Engineer: The target is a two-component system response regulator from Actinomycetes.

Target sequence: MLSPAVATRLMGQVRAPAREELSQREIEVLTLVARGGTNEDAAAKLFISEATVKTHLLHAYAKRGVNDRAAAVALALRRGLIELD

Starting nanobody sequence: EVQLVESGGGLVQPGGSLRLSCTASGMTNGYKIMGWYRQAPGNQRELAATIRVLNRTTYADSVKGRFTISRDKNTVYLQMNSLKPEDTAVYYCHLRIKLFDYPKENYWGQGTQVTVSS

Backbone model:
């Protein structure tokens, strides 16, 4: 389950400790979902469970101070940390 | 401290094969692109092959179909088949790390000589 409403307000209040960089697996999951994949699609492609995909997404959200998939994808694309092609 | 250690170069006859290896240590998180560049005497260093997230690969036209780049964890390989005298060069392992808030980082190996000669 995702709780985007709670994390959205906290994102606006977080001040700049150095952010942990995305791991390789987090980048892979974000890339697959940015290309339009579901969690199921990403799980199948990476040979992991959907629960593991959700965990990677939640860790990526926390690392980037966002609370939903669209925000995480947009931010990673803007910074060159994932690519659509 | 990031370090890149190459191996696998050598002398081979035309039509032969070599496999280069490069192991990276000390890497941080971030978006990683690994690859091989080559430099023949008197020429600029040029791209031969790259591998990135989800094993996306890019090859120079001059090596396409003959070279295959692959990766296992922190080691990148370049399988070079059907070698030609024109492939003679020093081959350098390259690592580029894109970071969220900081400049990109680029690291180079020391180079390994590949010589294709009769």
């Amino acid at each position: 389950m995702l709780s985007p409403a709670v994390a959205t307000r906290l994102m606006g209040q977080v001040r700049a400790p150095a952010r942990e960089e995305l791991s390789q697996r987090e980048i892979e999951v974000l890339t697959l979902v940015a290309r339009g994949g579901t969690n199921e699609d990403a799980a199948a492609k990476l040979f992991i469970s959907e629960a593991t995909v959700k965990t990677h997404l939640l860790h990526a959200y926390a690392k980037r101070g966002v609370n939903d998939r669209a925000a995480a994808v947009a931010l990673a694309l803007r910074r060159g940390l994932i690519e659509l092609d | 401290e990031v370090q890149l250690v190459e191996s696998g170069g050598g002398l081979v006859q035309p039509g032969g094969s070599l496999r280069l290896s490069c192991t990276a240590s000390g890497m941080t998180n971030g978006y990683k692109i690994m690859g091989w560049y080559r430099q023949a005497p008197g020429n600029q260093r040029e791209l031969a092959a790259t591998i990135r997230v989800l094993n996306r690969t890019t090859y120079a036209d001059s090596v396409k179909g003959r070279f295959t780049i692959s990766r296992d964890k922190n080691t990148v390989y370049l399988q070079m088949n059907s070698l030609k005298p024109e492939d003679t060069a020093v081959y350098y392992c390259h690592l580029r790390i894109k970071l969220f808030d900081y400049p990109k980082e680029n690291y180079w190996g020391q180079g390994t000589q590949v010589t294709v000669s009769s």

Analyst: All the structures and binding effects here come from computational prediction, not laboratory measurement.

Engineer: With each chain numbered sequentially, binder Leu54 in CDR2 rests against target Glu28, Thr31 and Leu32. True or false: L54I would cost some binding.

Analyst: True, binding is predicted to drop, and the variant has no reliable pose. Isoleucine branches closer to the backbone, which may fit this helical surface less well. The starting sequence remains the working design.

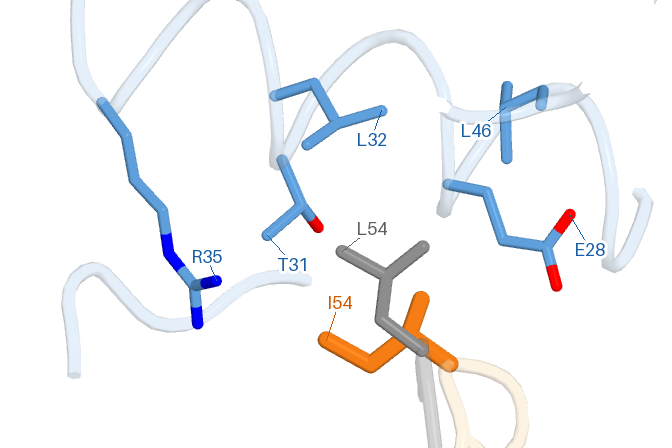
L54I overlaid on the earlier pose near target Glu28, Thr31 and Leu32, with the old side chain gray, the new one orange and target residues blue. The close-ups each come from a single predicted structure, whose polar contacts are dashed; some don't hold up in repeat predictions, and the text doesn't count them.

Engineer: Binder Phe100 in CDR3 contacts target Arg64, Leu75, Arg79 and Leu81. Would L54I/F100Y bind more weakly than the working design, or more strongly?

Analyst: More weakly, by prediction. The model cannot place it with confidence, and since L54I hurts alone, the tyrosine's effect is unclear.

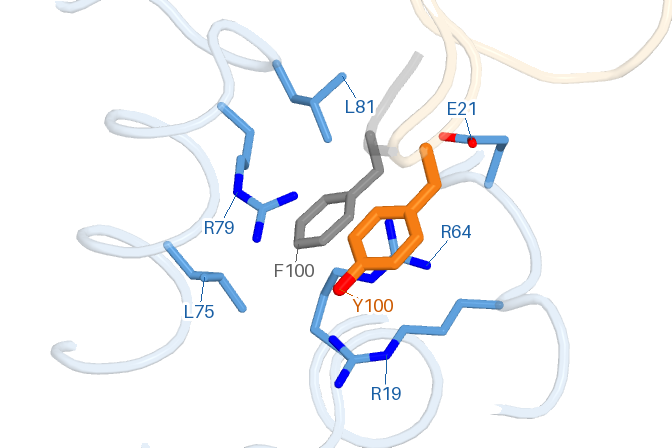
F100Y overlaid on the earlier pose, near target Arg64, Leu75 and Arg79.

Engineer: Binder Tyr31 in CDR1 touches target Ile27 and Leu81 and hydrogen-bonds to Glu83. Can Y31L/L54I be regarded as beneficial?

Analyst: No, it is predicted to be detrimental, with no dependable contacts to inspect. L54I could account for that without Y31L.

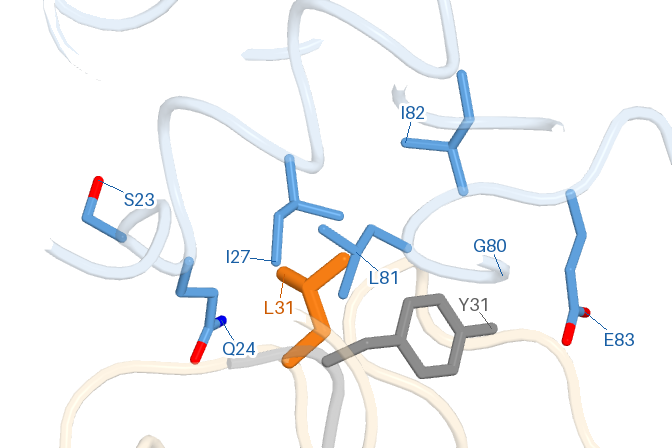
Y31L overlaid on the earlier pose, near target Ile27, Leu81 and Glu83.

Engineer: Binder Asn29 in CDR1 lies along target Glu21, Leu22 and Ser23, hydrogen-bonding to the Glu21 backbone. True or false: N29S/F100Y would lose binding.

Analyst: True, by prediction, and the pose is uncertain. Serine may be too short for that bond, but either substitution could be responsible.

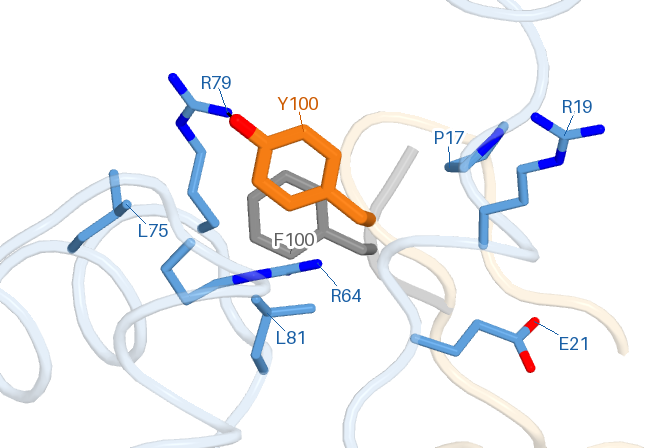
F100Y with target Glu21, Arg64, Arg79 and Leu81.

Engineer: Binder Leu99 in CDR3 leans on target Glu21. Would L99I bind more weakly or more strongly?

Analyst: More weakly, the model suggests. No trustworthy pose emerges, so contacts cannot explain why so small a change matters.

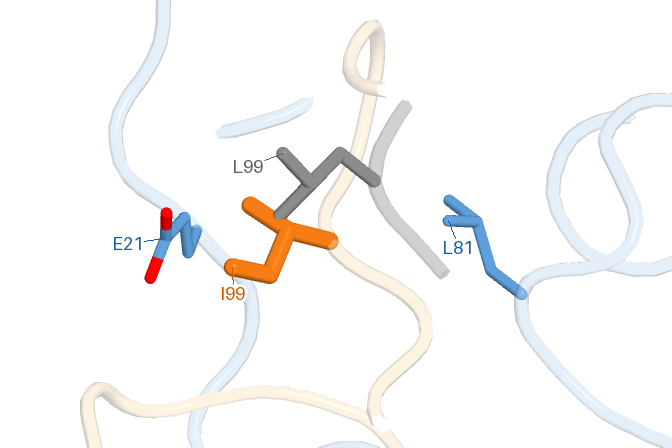
L99I with target Glu21 and Leu81.

Engineer: F100L removes the binder's ring from among target Arg64, Leu75, Arg79 and Leu81. Can that count as beneficial?

Analyst: No, computed binding falls, and the binder's placement is unsure. Leucine may fill less of the site while offering the arginines nothing in return.

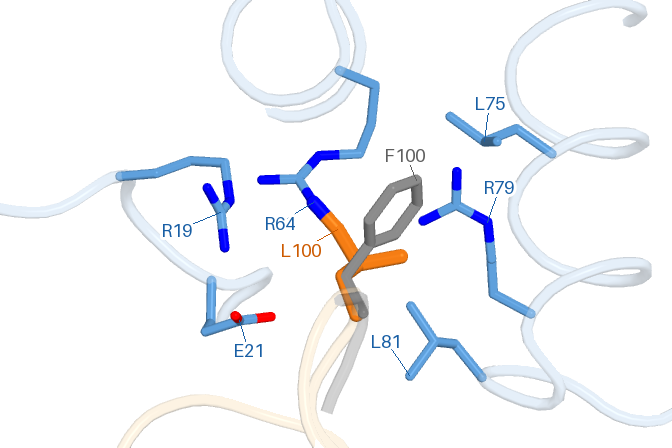
F100L with target Arg64, Leu75, Arg79 and Leu81.

Engineer: Y31L/F100D replaces the binder's rings beside target Ile27 and Arg64, respectively. True or false: this would cost binding.

Analyst: False; predicted binding improves, and this becomes the working design. Binder Asp100 forms salt bridges with target Arg19, Arg64 and Arg79, while binder Asp101 gains one with Arg19. Binder Leu31 touches target Leu81, Ile82 and Glu83. Some contacts go, including hydrogen bonds from binder Asn29 and Gly30 to the backbone of target Glu21 and Leu22. Placing an acid among arginines plausibly outweighs those losses, though neither substitution is isolated.

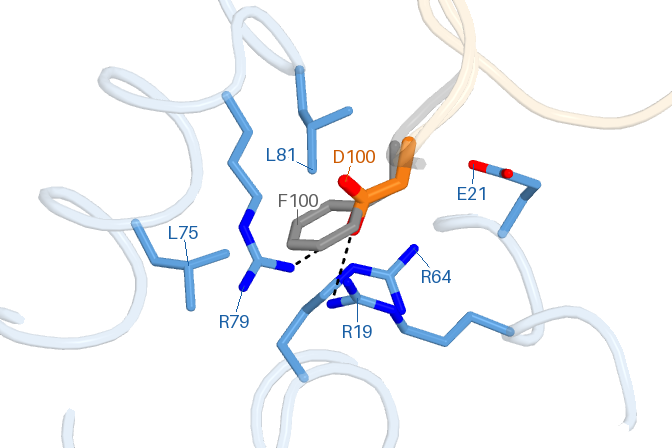
F100D with target Arg19, Arg64 and Arg79.

Engineer: Binder Val53 in CDR2 touches target Glu28, and binder Asp100 holds those salt bridges. Would V53Y/D100Y bind more weakly or more strongly?

Analyst: Far more weakly, the model predicts, with no credible pose. Losing the acid is a likely cause, and a ring at position 53 may also crowd the target helix.

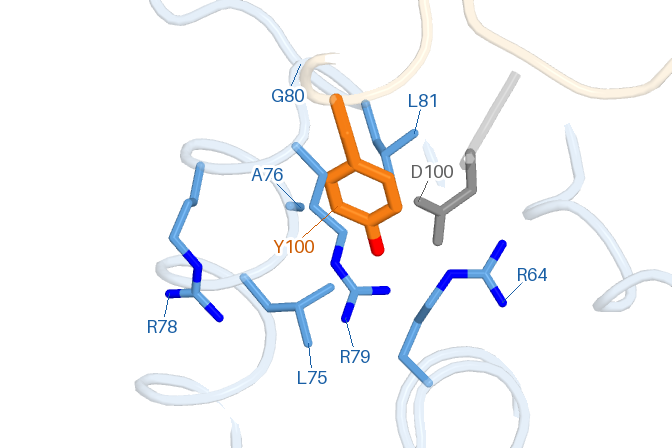
D100Y overlaid on the earlier pose, near target Arg64, Leu75 and Arg79.

Engineer: Binder Leu54 still meets target Glu28, Thr31 and Leu32, while binder Arg96 in CDR3 only grazes target Glu83. Is L54M/R96V beneficial?

Analyst: No, it is expected to be detrimental. Binder Met54 reaches target Lys45 and Leu46 but leaves Thr31, and binder Val96 makes no consistent contact. Flexible methionine may sit less snugly than leucine, though the valine could also matter.

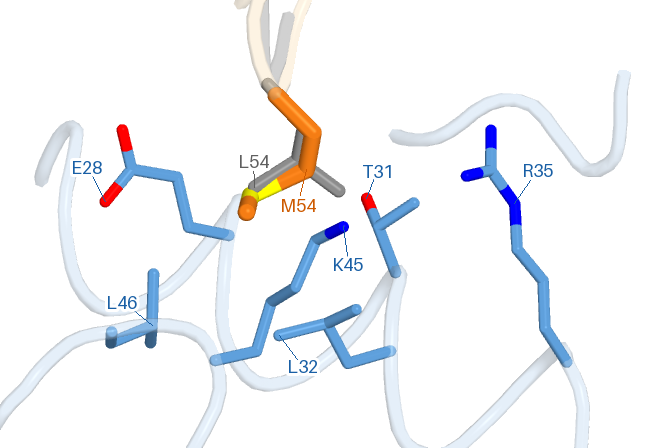
L54M with target Glu28, Thr31, Leu32, Lys45 and Leu46.

Engineer: Binder Asn29 and Leu99 both touch target Glu21, and Asn29 also meets target Leu22 and Ser23. True or false: N29I/L99E would lose binding.

Analyst: True, and the predicted loss is large. The pose is unreliable, but a glutamate at binder position 99 might repel target Glu21, and isoleucine may suit that largely polar loop poorly.

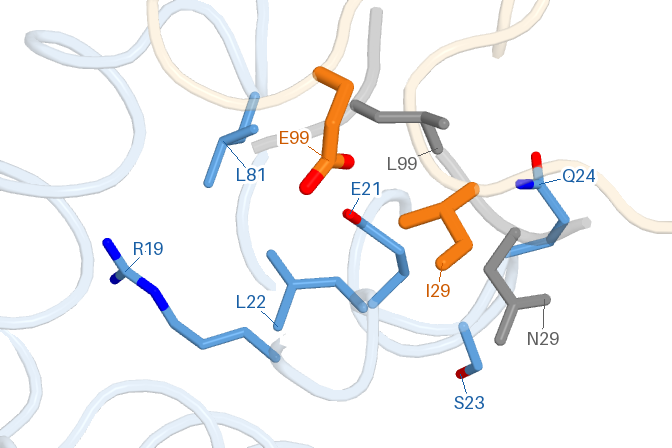
N29I/L99E overlaid on the earlier pose, near target Glu21, Leu22 and Ser23.

Engineer: Binder Gly30 in CDR1 hydrogen-bonds through its backbone to target Gln24, and binder Asp100 pairs with the arginines. Would G30L/D100V bind more weakly or more strongly?

Analyst: Much more weakly, by prediction, and the complex is poorly defined. Valine cannot form salt bridges, and a side chain at position 30 may obstruct the backbone's close approach. The two effects cannot be separated.

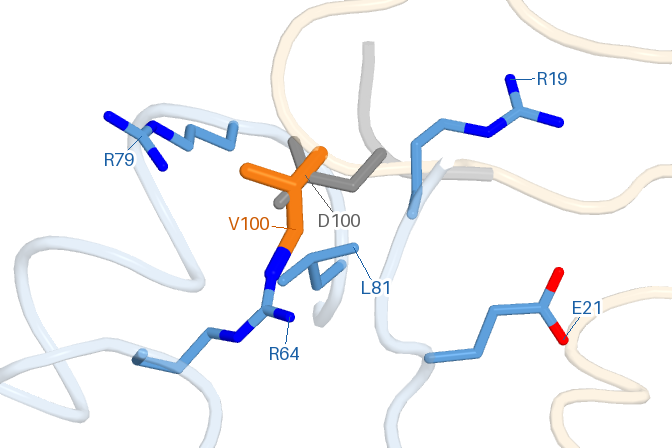
D100V with target Arg19, Arg64 and Arg79.

Engineer: Can L99R, replacing the binder leucine against target Glu21, be regarded as beneficial?

Analyst: Yes, modelled binding improves, and L99R joins the working design. Binder Arg99 still rests on target Glu21, with no salt bridge evident. A positive charge near that acid may help, but the contacts alone do not explain the gain.

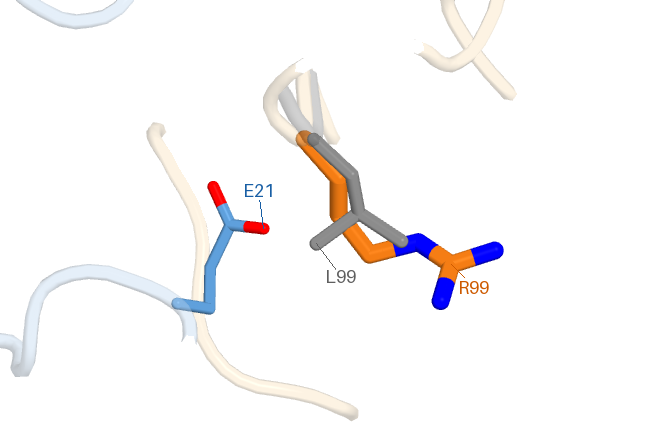
L99R with target Glu21.

Engineer: Binder Leu31 lies against target Leu81, Ile82 and Glu83, and binder Leu54 against target Glu28, Thr31 and Leu32. True or false: L31Q/L54F would cost binding.

Analyst: True, predicted binding drops sharply, leaving no convincing pose. Glutamine may be too polar for the first patch, phenylalanine too bulky for the second, or both.

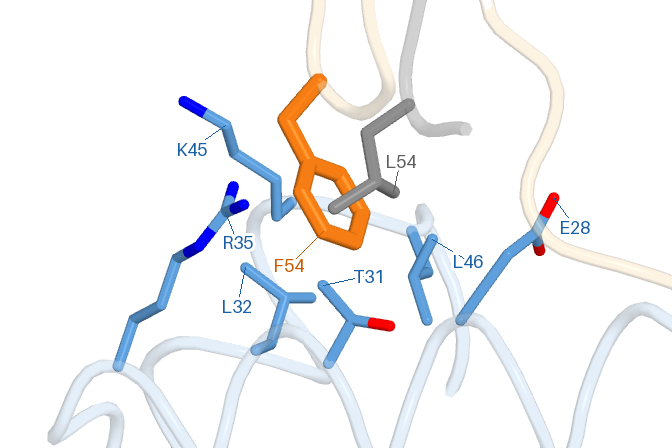
L54F with target Glu28, Thr31 and Leu32.

Engineer: Binder Lys32 in CDR1 just brushes target Gln24, as binder Arg96 does target Glu83. Would K32Q/R96Y bind more weakly or more strongly?

Analyst: More strongly, the model predicts, so both enter the working design. Binder Gln32 settles against target Gln24, while binder Tyr96 has no lasting target contact. The backbone of binder Gly30 hydrogen-bonds to target Leu22 and Gln24, and binder Val53 regains target Ile27, although binder Leu31 loses target Ile82. CDR1 may be better seated, but neither substitution can be credited alone.

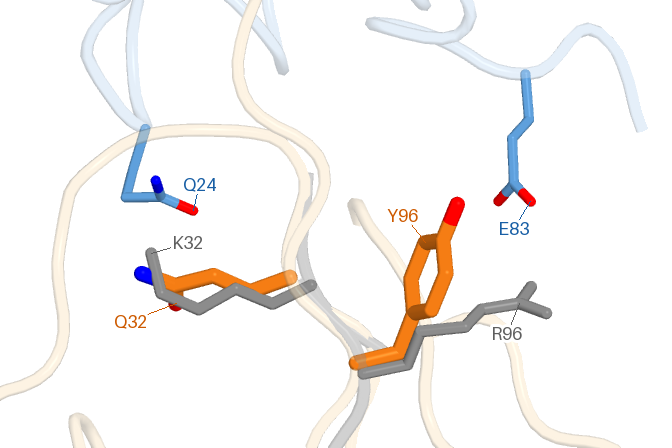
K32Q/R96Y with target Gln24 and Glu83.

Engineer: Binder Lys98 in CDR3 has only glancing contact with target Glu21, Arg79, Gly80 and Leu81. Is K98Y beneficial?

Analyst: No, it is predicted to be highly detrimental, and no dependable pose remains. The ring may not fit beside that target loop, or the lysine's charge may matter more than its light contacts suggest.

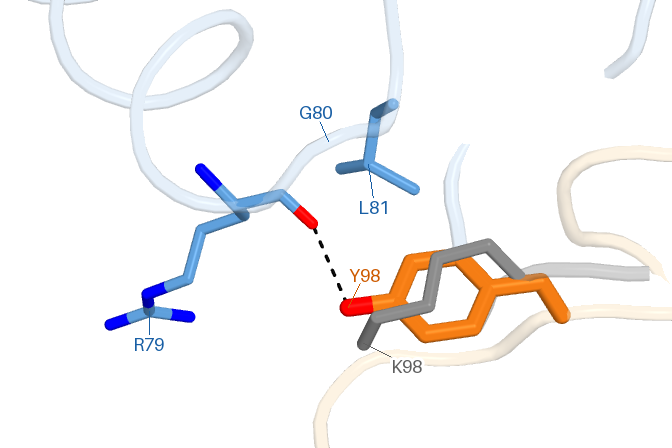
K98Y with target Arg79, Gly80 and Leu81.

Engineer: Binder Arg52 in CDR2 forms a salt bridge with target Glu83. True or false: R52K would give up some binding.

Analyst: True, computed binding declines. Binder Lys52 keeps the bridge, so the contacts leave this unexplained. Arginine's broader charged group may simply hold the glutamate better.

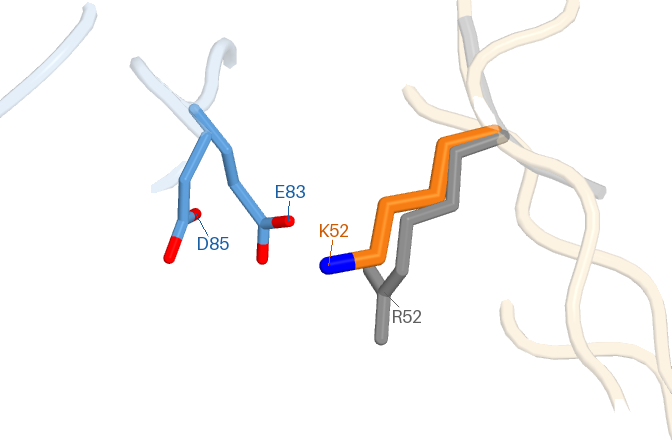
R52K with target Glu83 and Asp85.

Engineer: Binder Arg56 in CDR2 touches target Asp85 and sits near the like charge of target Arg35. Binder Asp100 now bridges to target Arg64 and Arg79. Would R56E/D100R bind more weakly or more strongly?

Analyst: Far more weakly, by prediction. Binder Glu56 gains a salt bridge with target Arg35, but binder Arg100 loses the aspartate's bridges and brings positive charge beside target Arg64. Binder Asp101 switches from target Arg19 to Arg79. The reversal at position 100 probably outweighs any benefit at 56.

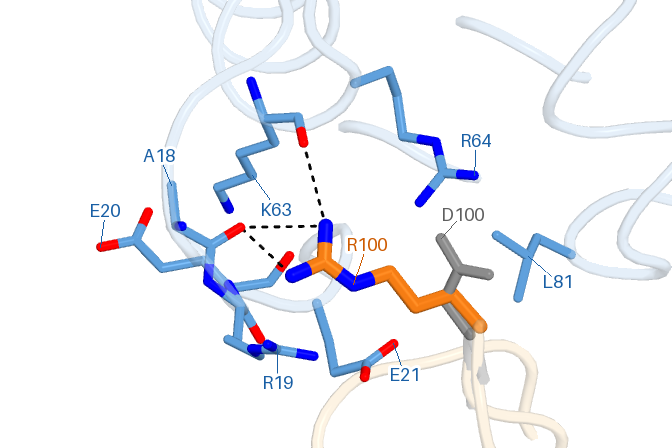
D100R with target Arg19, Glu21 and Arg64.

Engineer: R52K/D100Y changes the binder residues paired with target Glu83 and with target Arg64 and Arg79. Can it be regarded as beneficial?

Analyst: No, it is predicted to be detrimental. Binder Lys52 retains its bridge, and binder Tyr100 spreads over target Leu22, Arg64, Leu75, Ala76, Arg79 and Leu81 without any charge pairing. The wider contact apparently does not rescue the variant, but R52K hurts alone, so the tyrosine's share is uncertain.

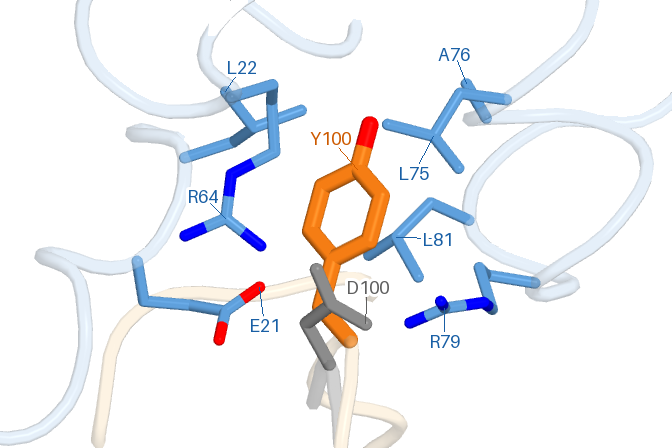
D100Y with target Leu22, Arg64, Leu75, Ala76, Arg79 and Leu81.

Engineer: Which design comes out best overall?

Analyst: The one carrying Y31L/K32Q/R96Y/L99R/F100D. It is predicted to bind far better than the start, with a confidently modelled interface.

Final sequence: EVQLVESGGGLVQPGGSLRLSCTASGMTNGLQIMGWYRQAPGNQRELAATIRVLNRTTYADSVKGRFTISRDKNTVYLQMNSLKPEDTAVYYCHLYIKRDDYPKENYWGQGTQVTVSS

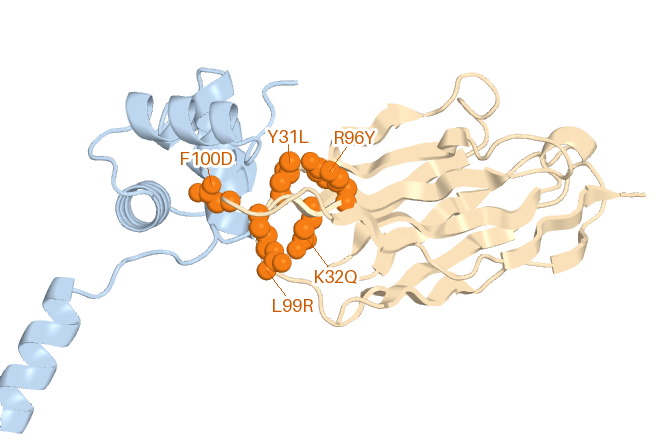
The whole final complex, with the target pale blue, the binder pale orange and the side chains that differ from the start as orange spheres.

Engineer: What does this target want from a binder?

Analyst: The predictions favor matched charges: binder aspartates at 100 and 101 facing target Arg64, Arg79 and Arg19, and binder arginines at 52 and 99 beside target Glu83 and Glu21. They favor modest hydrophobic side chains, with binder Leu31 on target Leu81, and binder Val53 and Leu54 along the target helix from Ile27 to Leu32. In CDR1, the best design keeps Gly30 for backbone hydrogen bonds and sets Gln32 against target Gln24.

They disfavor the binder substitutions L54I, L99I, F100L, R52K and especially K98Y, so even conservative swaps can cost predicted binding. Variants that remove the acid at 100, add one at 99, make 31 polar or enlarge 30, 53 or 54 also fare poorly, though that evidence comes only from paired substitutions.